User: Bacterial thioredoxin presents exposed hydrophobic side chains beside open backbone edges and a few charges. How can an antibody Fv cover the greasy parts while satisfying the polar ones?

Target: MAVTTITAANFQQEILAAQGVVLVDFWAAWCGPCQMLSPVVDEIAEEQPQIKVGKVNVDEQRELASQFQIELIPTLVAFKDGAEVGRLVGVHPKESILALVKK

Starting Fv: VH: QVQLVQSGSEVKKPGASVKVSCKASGYNLTNLTISWVRQAPGQGLEWMGWILFVFSMAKYGNNLQGRVTVTTDTSTATAYMEVRSLTSDDTAVYYCARLDDGDLKHRSDVWGQGTLVTVSS VL: DVVMTQSPLSLPVTLGQPASISCRSSQSLSHSEDESLLNWFQQRPGQSPRRLIYKASNRDSGVPDRFSGSGSGTTFTLKISRVEAEDVGIYYCMQMLELPITFGQGTKVEIK

Predicted structure:
């Protein structure tokens, strides 16, 4: 499943109105840990088609990042049926990310 | 805050290896990326590579052709850089640094004090 | 590799006068619509480098406001509005957009 770029313009449709599980990666290109996590997030998108995967560039989407109180990147936020069900701050192994979205 | 303290200076002969340590203290290692940067006498800065501390995931600069290995030991909060097959061109001060850590409120860098490696016959 | 080219390489200045250092990249450093991933570092004699400017124009915490950065795309400038004695050292631009991370050659600022 392709990874979706999330912006203020599409956030309501892509995240809040989405049914099922959405995993959102808050990132920036200058962030070394973000670049190292990115392939893991891409793998989840490929391997778990039931999980919708989105990415928010915090440099382009400062208001959205502020709305979710993002203070350290990368931060992964999981949604189920439009409601946040958990988050992981900083880099975590793929196993922990999958656990986040499964319960 | 992150504080980076490096091992002391070293004198090596051509063909030997050197392993420089960089102890990180005063913080959470989860999001720490350590860069290694060297500076030959009277020369500019050269990035050698970086490593994500917790998972030992590394990326390297192109100019060292496989002679450099960076590693971490999370139990001692220490990063290591090893340079193999030393030549006189490897004489330099070697720095470890955290160049950016993803903290959106406090953007700063932290550098170790530098380790002089001298390669002479 | 992204090549970073600084000019001048040597910059003698008079105390209290402005200084200007140029940095050019071999390709665009634009990351987002209006931001370029260009950093400026200062290395005082005998010391480790310290970042002054990130994203081309943002001062790090504790950096005096006499330092300013500007530019976008491939061309960038670091200015010191009034040089003080503690500003002696070597200044480097650096890009982080693409690996390997690369630095300019350095500009040595000294008081004449």
């Amino acid at each position: 499943m392709a990874v979706t770029t999330i912006t203020a313009a599409n956030f309501q449709q892509e995240i809040l109105a989405a049914q099922g599980v959405v995993l959102v990666d808050f990132w920036a290109a200058w962030c070394g840990p973000c670049q190292m996590l990115s392939p893991v997030v891409d793998e989840i998108a490929e391997e778990q088609p039931q999980i919708k995967v989105g990415k928010v560039n915090v440099d382009e989407q400062r208001e959205l990042a502020s709305q979710f109180q993002i203070e350290l990147i990368p931060t992964l936020v999981a949604f189920k049926d439009g409601a946040e069900v958990g988050r992981l701050v900083g880099v975590h192994p793929k196993e922990s990310i999958l656990a986040l979205v499964k319960k | 805050q992150v504080q980076l303290v490096q091992s002391g200076s070293e004198v090596k002969k051509p063909g030997a290896s050197v392993k420089v340590s960089c102890k990180a203290s005063g913080y959470n290692l989860t999001n720490l990326t350590i860069s290694w940067v060297r500076q030959a006498p009277g020369q500019g800065l050269e990035w050698m590579g970086w490593i994500l501390f917790v998972f030992s995931m590394a990326k390297y600069g192109n100019n060292l052709q496989g002679r450099v290995t960076v590693t971490t030991d999370t139990s001692t909060a220490t990063a290591y850089m090893e340079v193999r097959s030393l030549t006189s061109d490897d004489t330099a001060v070697y720095y470890c640094a955290r160049l950016d850590d993803g903290d959106l409120k406090h953007r700063s860098d932290v550098w170790g004090q530098g380790t002089l490696v001298t390669v002479s016959s | 590799d992204v090549v970073m080219t600084q000019s001048p390489l040597s910059l003698p200045v008079t105390l209290g006068q402005p200084a200007s250092i140029s940095c050019r990249s071999s390709q665009s450093l634009s990351h987002s619509e209006d931001e370029s991933l260009l950093n400026w570092f200062q290395q005082r004699p005998g010391q480790s480098p310290r970042r002054l400017i990130y994203k081309a124009s943002n001062r790090d915490s504790g950096v005096p406001d006499r330092f300013s950065g500007s530019g976008s795309g491939t061309t960038f400038t670091l200015k010191i509005s009034r040089v003080e004695a503690e500003d002696v050292g070597i200044y480097y631009c650096m890009q982080m957009l693409e690996l390997p991370i690369t630095f300019g050659q350095g500009t040595k600022v000294e008081i004449k």

Advisor: Its loops need to combine nonpolar packing with well-placed hydrogen bonds. All structures and binding effects here are computed, not measured. Numbering is sequential along each chain. Binder residues carry HC (heavy chain) or LC (light chain), and unlabelled residues are the target's. Each mutant is compared with the parent sequence, the best design so far.

User: Tell me if HC L52Q + LC M96F compromises binding.

Advisor: Yes, predicted binding is compromised. HC Leu52 packs against Pro33, Met36 and Val91, whereas glutamine keeps only Val91. LC Phe96 settles against Trp30 and Gly32, improving on methionine's glancing contact, but HC Asn31 loses its hydrogen bond to Val91. Neither replacement can be blamed individually.

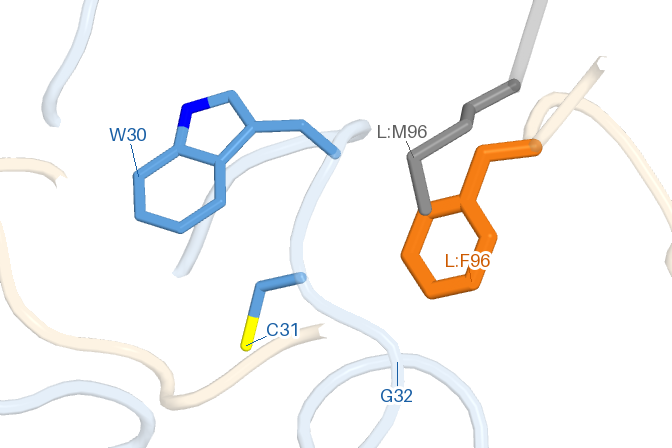
LC M96F near Trp30 and Gly32, with the old side chain gray, the new one orange and target residues blue. In every panel, a dashed line is a polar contact in that particular model; only those that persist from model to model count as bonds in the text.

User: What's the likely effect of HC F55W + L104E?

Advisor: Likely a loss in binding. HC Trp55 keeps phenylalanine's contacts with Val91, His92 and Pro93. In CDR-H3, HC Leu104 nestles among Trp30, Val58, Ile70, Glu71 and Ile73 and bonds to Glu71's backbone. Glutamate trades all that for an Arg62 salt bridge, probably a poor exchange at a largely hydrophobic patch.

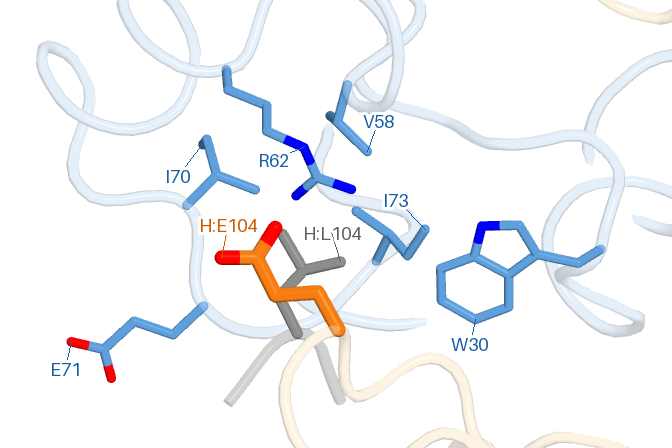
HC L104E among Trp30, Val58, Arg62 and Ile73.

User: Predict the outcome of HC L52G on complex formation.

Advisor: Complex formation is predicted to be essentially unaffected. Glycine only grazes Met36, but in the same CDR-H2 loop HC Val54 gains Val91 and HC Phe55 gains Val40, perhaps compensating. The parent sequence stays.

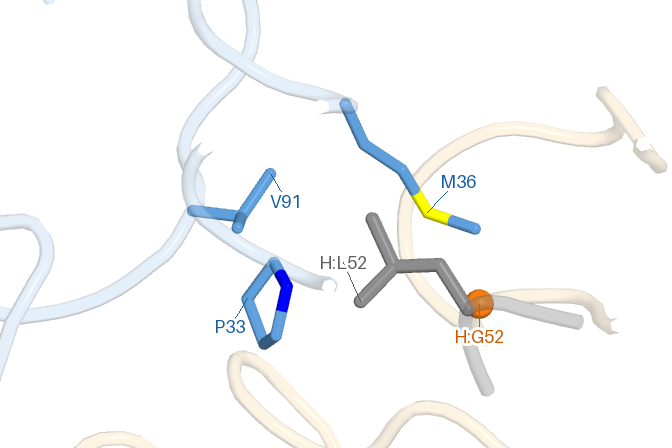
HC L52G beside Pro33, Met36 and Val91.

User: Would ordering HC G102Y + LC L37Y give me a better binder?

Advisor: No, a worse one by prediction. HC Tyr102 retains the backbone bond to Ile73 and adds Leu72, while LC Tyr37 adds a hydrogen bond to Asp59. However, HC Asn31 and LC His31 lose bonds to the Val91 and Ala29 backbones, so the added bulk may disturb neighbouring loops.

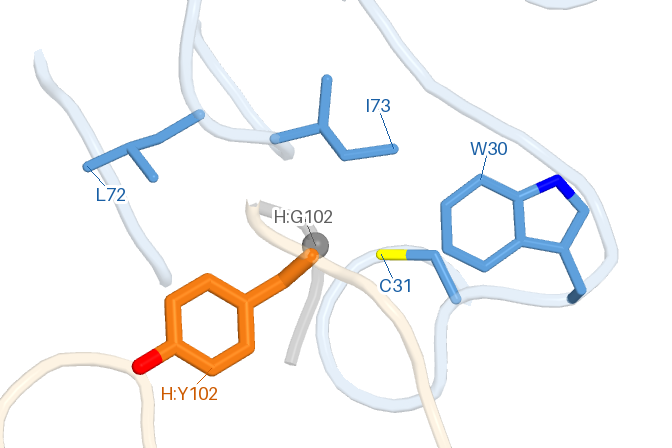
HC G102Y near Trp30, Leu72 and Ile73.

User: Compared with the parent sequence, does HC F55N + G102Y improve binding?

Advisor: No, modelled binding declines. HC Asn55 abandons the Val91, His92 and Pro93 patch. HC Tyr102 now lies against Trp30, Cys31, Pro33 and Ile73, but HC Asn31 loses its bonds to Ile73 and Val91. Either loss could matter.

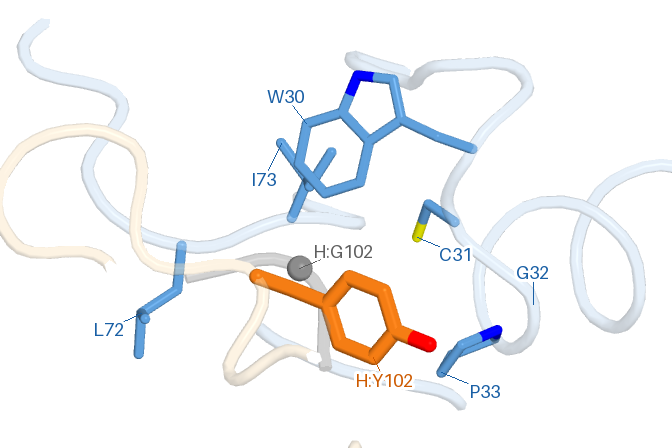
HC G102Y beside Trp30, Cys31, Pro33 and Ile73.

User: Does HC T33V + L104V damage the interface?

Advisor: No, it likely benefits binding, and this mutant becomes the parent sequence. In CDR-H1, HC Val33 swaps a hydroxyl for a methyl, adding Met36 to its Pro33 contact. HC Val104 keeps Glu71 and Ile73 but no longer reaches Trp30, Val58 or Ile70. The nonpolar gain at HC 33 is the plausible source, though it isn't isolated.

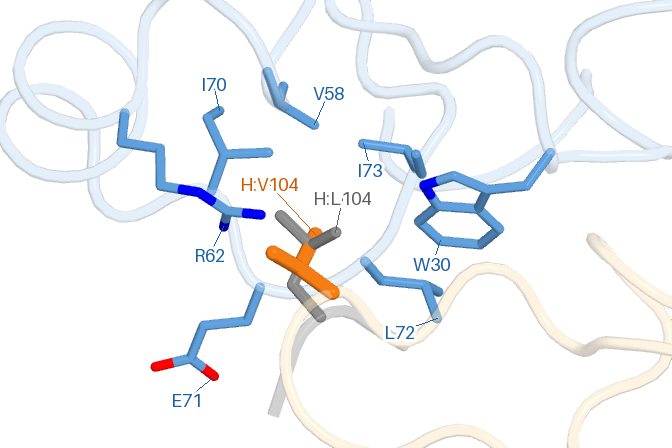
HC L104V near Trp30, Glu71 and Ile73.

User: Tell me if HC N31L compromises binding.

Advisor: Yes, predicted binding falls sharply. The HC Asn31 side chain hydrogen-bonds to the backbones of Ile73 and Val91. Leucine rests against Leu72 and Gly90 but can make neither bond, which probably explains the cost in this parent sequence.

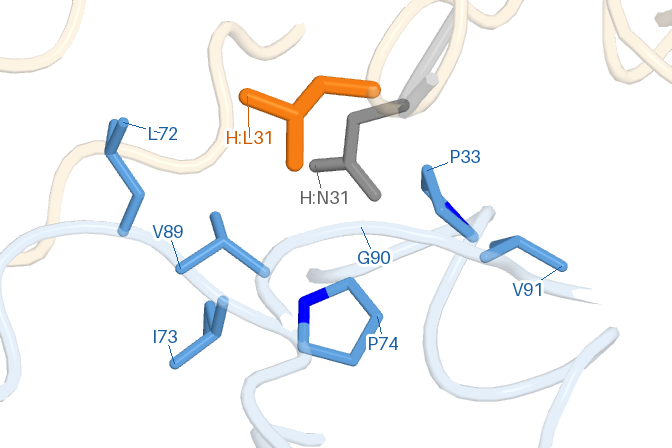
HC N31L near Leu72, Ile73, Gly90 and Val91.

User: What's the likely effect of HC T30N + N31L?

Advisor: Likely a loss in binding. HC Asn30 keeps threonine's backbone bond to Val91 and adds one through its side chain. HC Leu31 meets Leu72, Val89 and Gly90, again forfeiting both hydrogen bonds. The neighbouring amide may partly compensate.

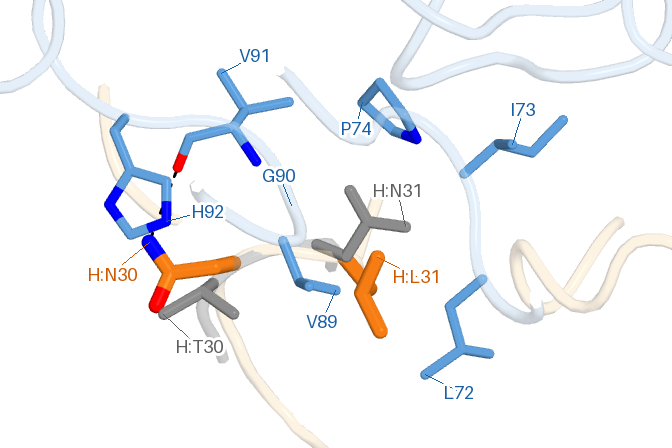
HC T30N + N31L beside Val89, Gly90 and Val91.

User: Predict the outcome of HC T30N + F55L + V104L on complex formation.

Advisor: Complex formation is predicted to be favoured, and all three replacements carry forward. Restored HC Leu104 regains Trp30, Val58 and Ile70. HC Leu55 holds Val91 and Pro93 but releases His92, while HC Asn30 merely brushes the target, losing the Val91 backbone bond. Refilling the hydrophobic patch may drive the gain, but the effects are entangled.

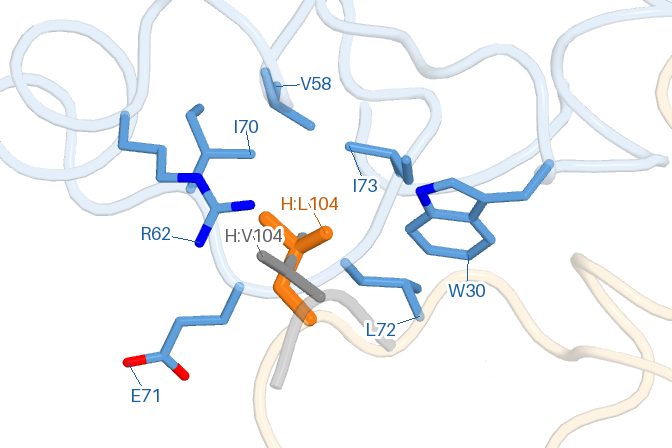
HC V104L among Trp30, Val58, Ile70 and Ile73.

User: Would ordering HC L52D give me a better binder?

Advisor: Yes, a better one by prediction, and the new parent sequence. Aspartate keeps Met36, drops Val91 and forms no salt bridge. Nearby, HC Asn30 gains a backbone bond to Val91 as HC Asn31 loses its bond there, and HC Val33 adds Gly32. The loops may sit better, but the contacts offer no clear explanation.

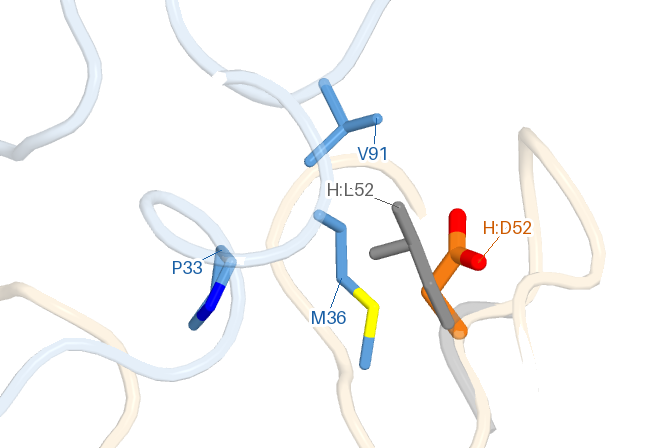
HC L52D beside Pro33, Met36 and Val91.

User: Compared with the parent sequence, does HC N31L + G102T improve binding?

Advisor: Yes, modelled binding improves, and both replacements are kept. HC Leu31 exchanges the Leu72 contact and Ile73 bond for packing against Val89 and Gly90. HC Thr102 adds Pro33 while retaining its Ile73 backbone bond, and HC Asp100 gains a bond to Gly32. Leucine may cost less now because HC Asn31 had only one target hydrogen bond left, with HC Asn30 serving Val91. Neither replacement earns sole credit.

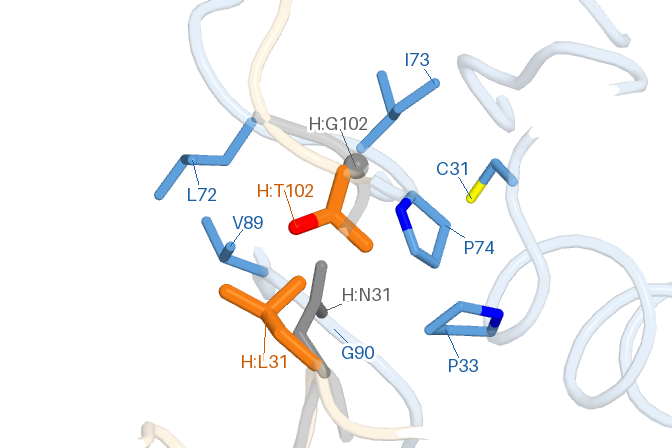
HC N31L + G102T near Pro33, Ile73, Val89 and Gly90.

User: Does HC V54T damage the interface?

Advisor: No, binding likely holds, and the parent sequence stays. Threonine has valine's branched shape and touches the same Val91 and His92.

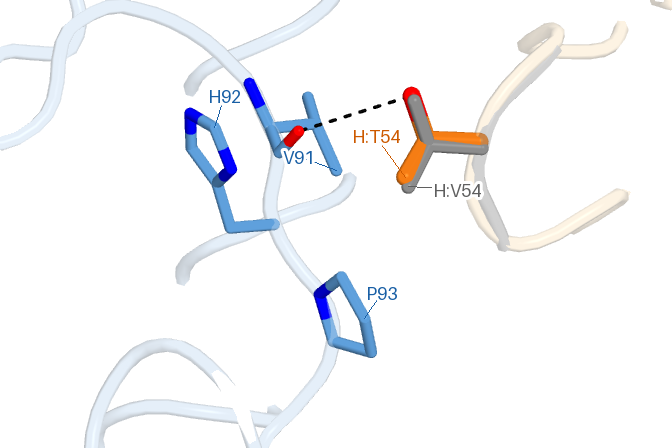
HC V54T beside Val91, His92 and Pro93.

User: Tell me if HC T102Y + R107D compromises binding.

Advisor: No, predicted binding is intact, though no better. HC Tyr102 moves from Pro33 to Leu72, keeping the Ile73 bond. HC Asp107 loses arginine's Trp30 contact, but HC His106 and LC Met96 pick up that ring, possibly balancing the loss.

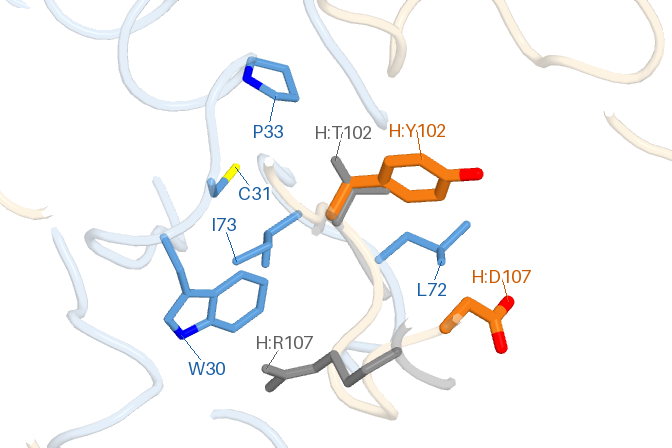
HC T102Y + R107D near Trp30, Pro33 and Leu72.

User: What's the likely effect of HC T102R + R107M?

Advisor: Likely a loss in binding. HC Arg102 preserves threonine's contacts but brings a charge with no target salt bridge. HC Met107 leaves Trp30, and HC Leu104 slips off Ile73. The unpaired charge may hurt, though the cause remains uncertain.

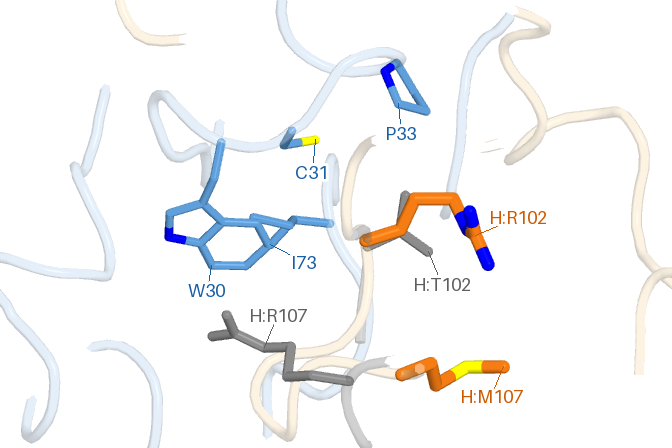
HC T102R + R107M near Trp30, Pro33 and Ile73.

User: Predict the outcome of HC N30Y on complex formation.

Advisor: No real change is predicted. Tyrosine retains the backbone bond to Val91, trading the side-chain bond and Gly90 contact for packing against His92, apparently an even exchange.

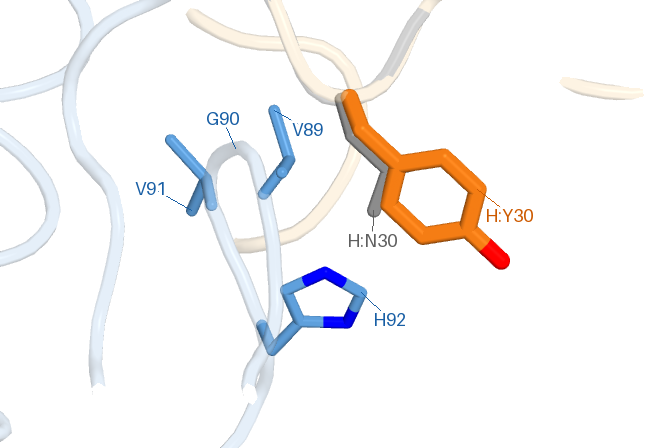
HC N30Y beside Gly90, Val91 and His92.

User: Would ordering HC R107Q give me a better binder?

Advisor: No, an equivalent one by prediction. Glutamine leaves Trp30 and HC Leu104 loses some packing, while HC His106 moves onto the ring. Arginine seems dispensable here, and the parent sequence stays.

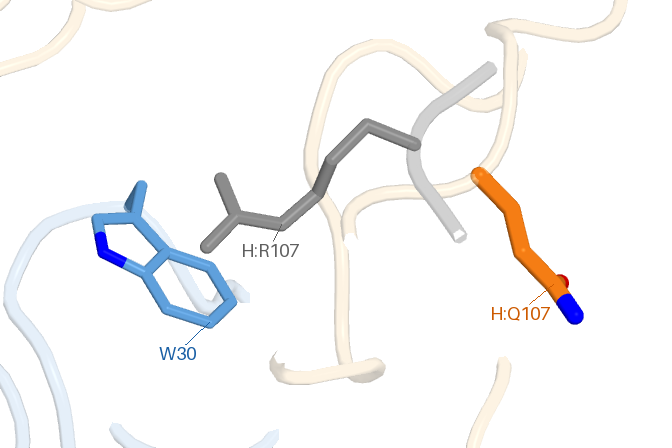
HC R107Q near Trp30.

User: Which design is best overall, and what does this target want?

Advisor: The best carries HC T30N + N31L + T33V + L52D + F55L + G102T. It is predicted to bind far better than the start, with a confidently modelled interface.

Final Fv: VH: QVQLVQSGSEVKKPGASVKVSCKASGYNLNLLVISWVRQAPGQGLEWMGWIDFVLSMAKYGNNLQGRVTVTTDTSTATAYMEVRSLTSDDTAVYYCARLDDTDLKHRSDVWGQGTLVTVSS VL: DVVMTQSPLSLPVTLGQPASISCRSSQSLSHSEDESLLNWFQQRPGQSPRRLIYKASNRDSGVPDRFSGSGSGTTFTLKISRVEAEDVGIYYCMQMLELPITFGQGTKVEIK

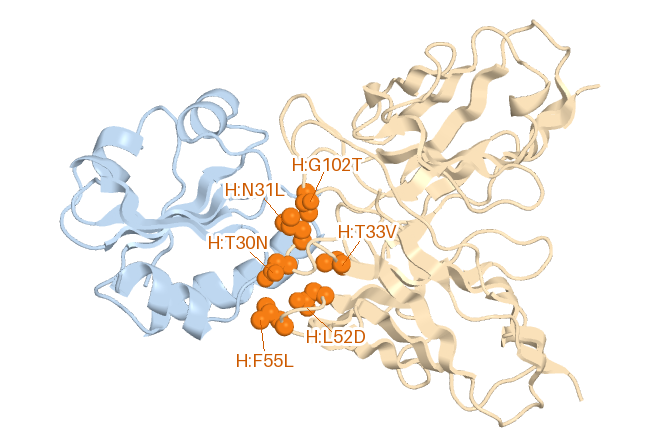
The final complex, with the target pale blue, the binder pale orange and side chains differing from the start as orange spheres.

The predictions favour nonpolar side chains at the hydrophobic patches: leucine at HC 104 among Trp30, Val58, Ile70 and Ile73, valine at HC 33 over Pro33 and Met36, and leucine at HC 55 against Val91 and Pro93. Backbone bonds from HC 30, 102 and 104 to Val91, Ile73 and Glu71 run alongside that packing, and LC Glu35 and LC Lys55 pair with Arg62 and Asp59.

Aspartate is favoured at HC 52, and compact threonine suits HC 102, while HC 30, 54 and 107 tolerate the alternatives tried singly. Avoid removing HC Asn31 while it bonds to both Ile73 and Val91. Be wary, too, of glutamate at HC 104, asparagine at HC 55 and arginine at HC 102, although each appears only alongside another replacement.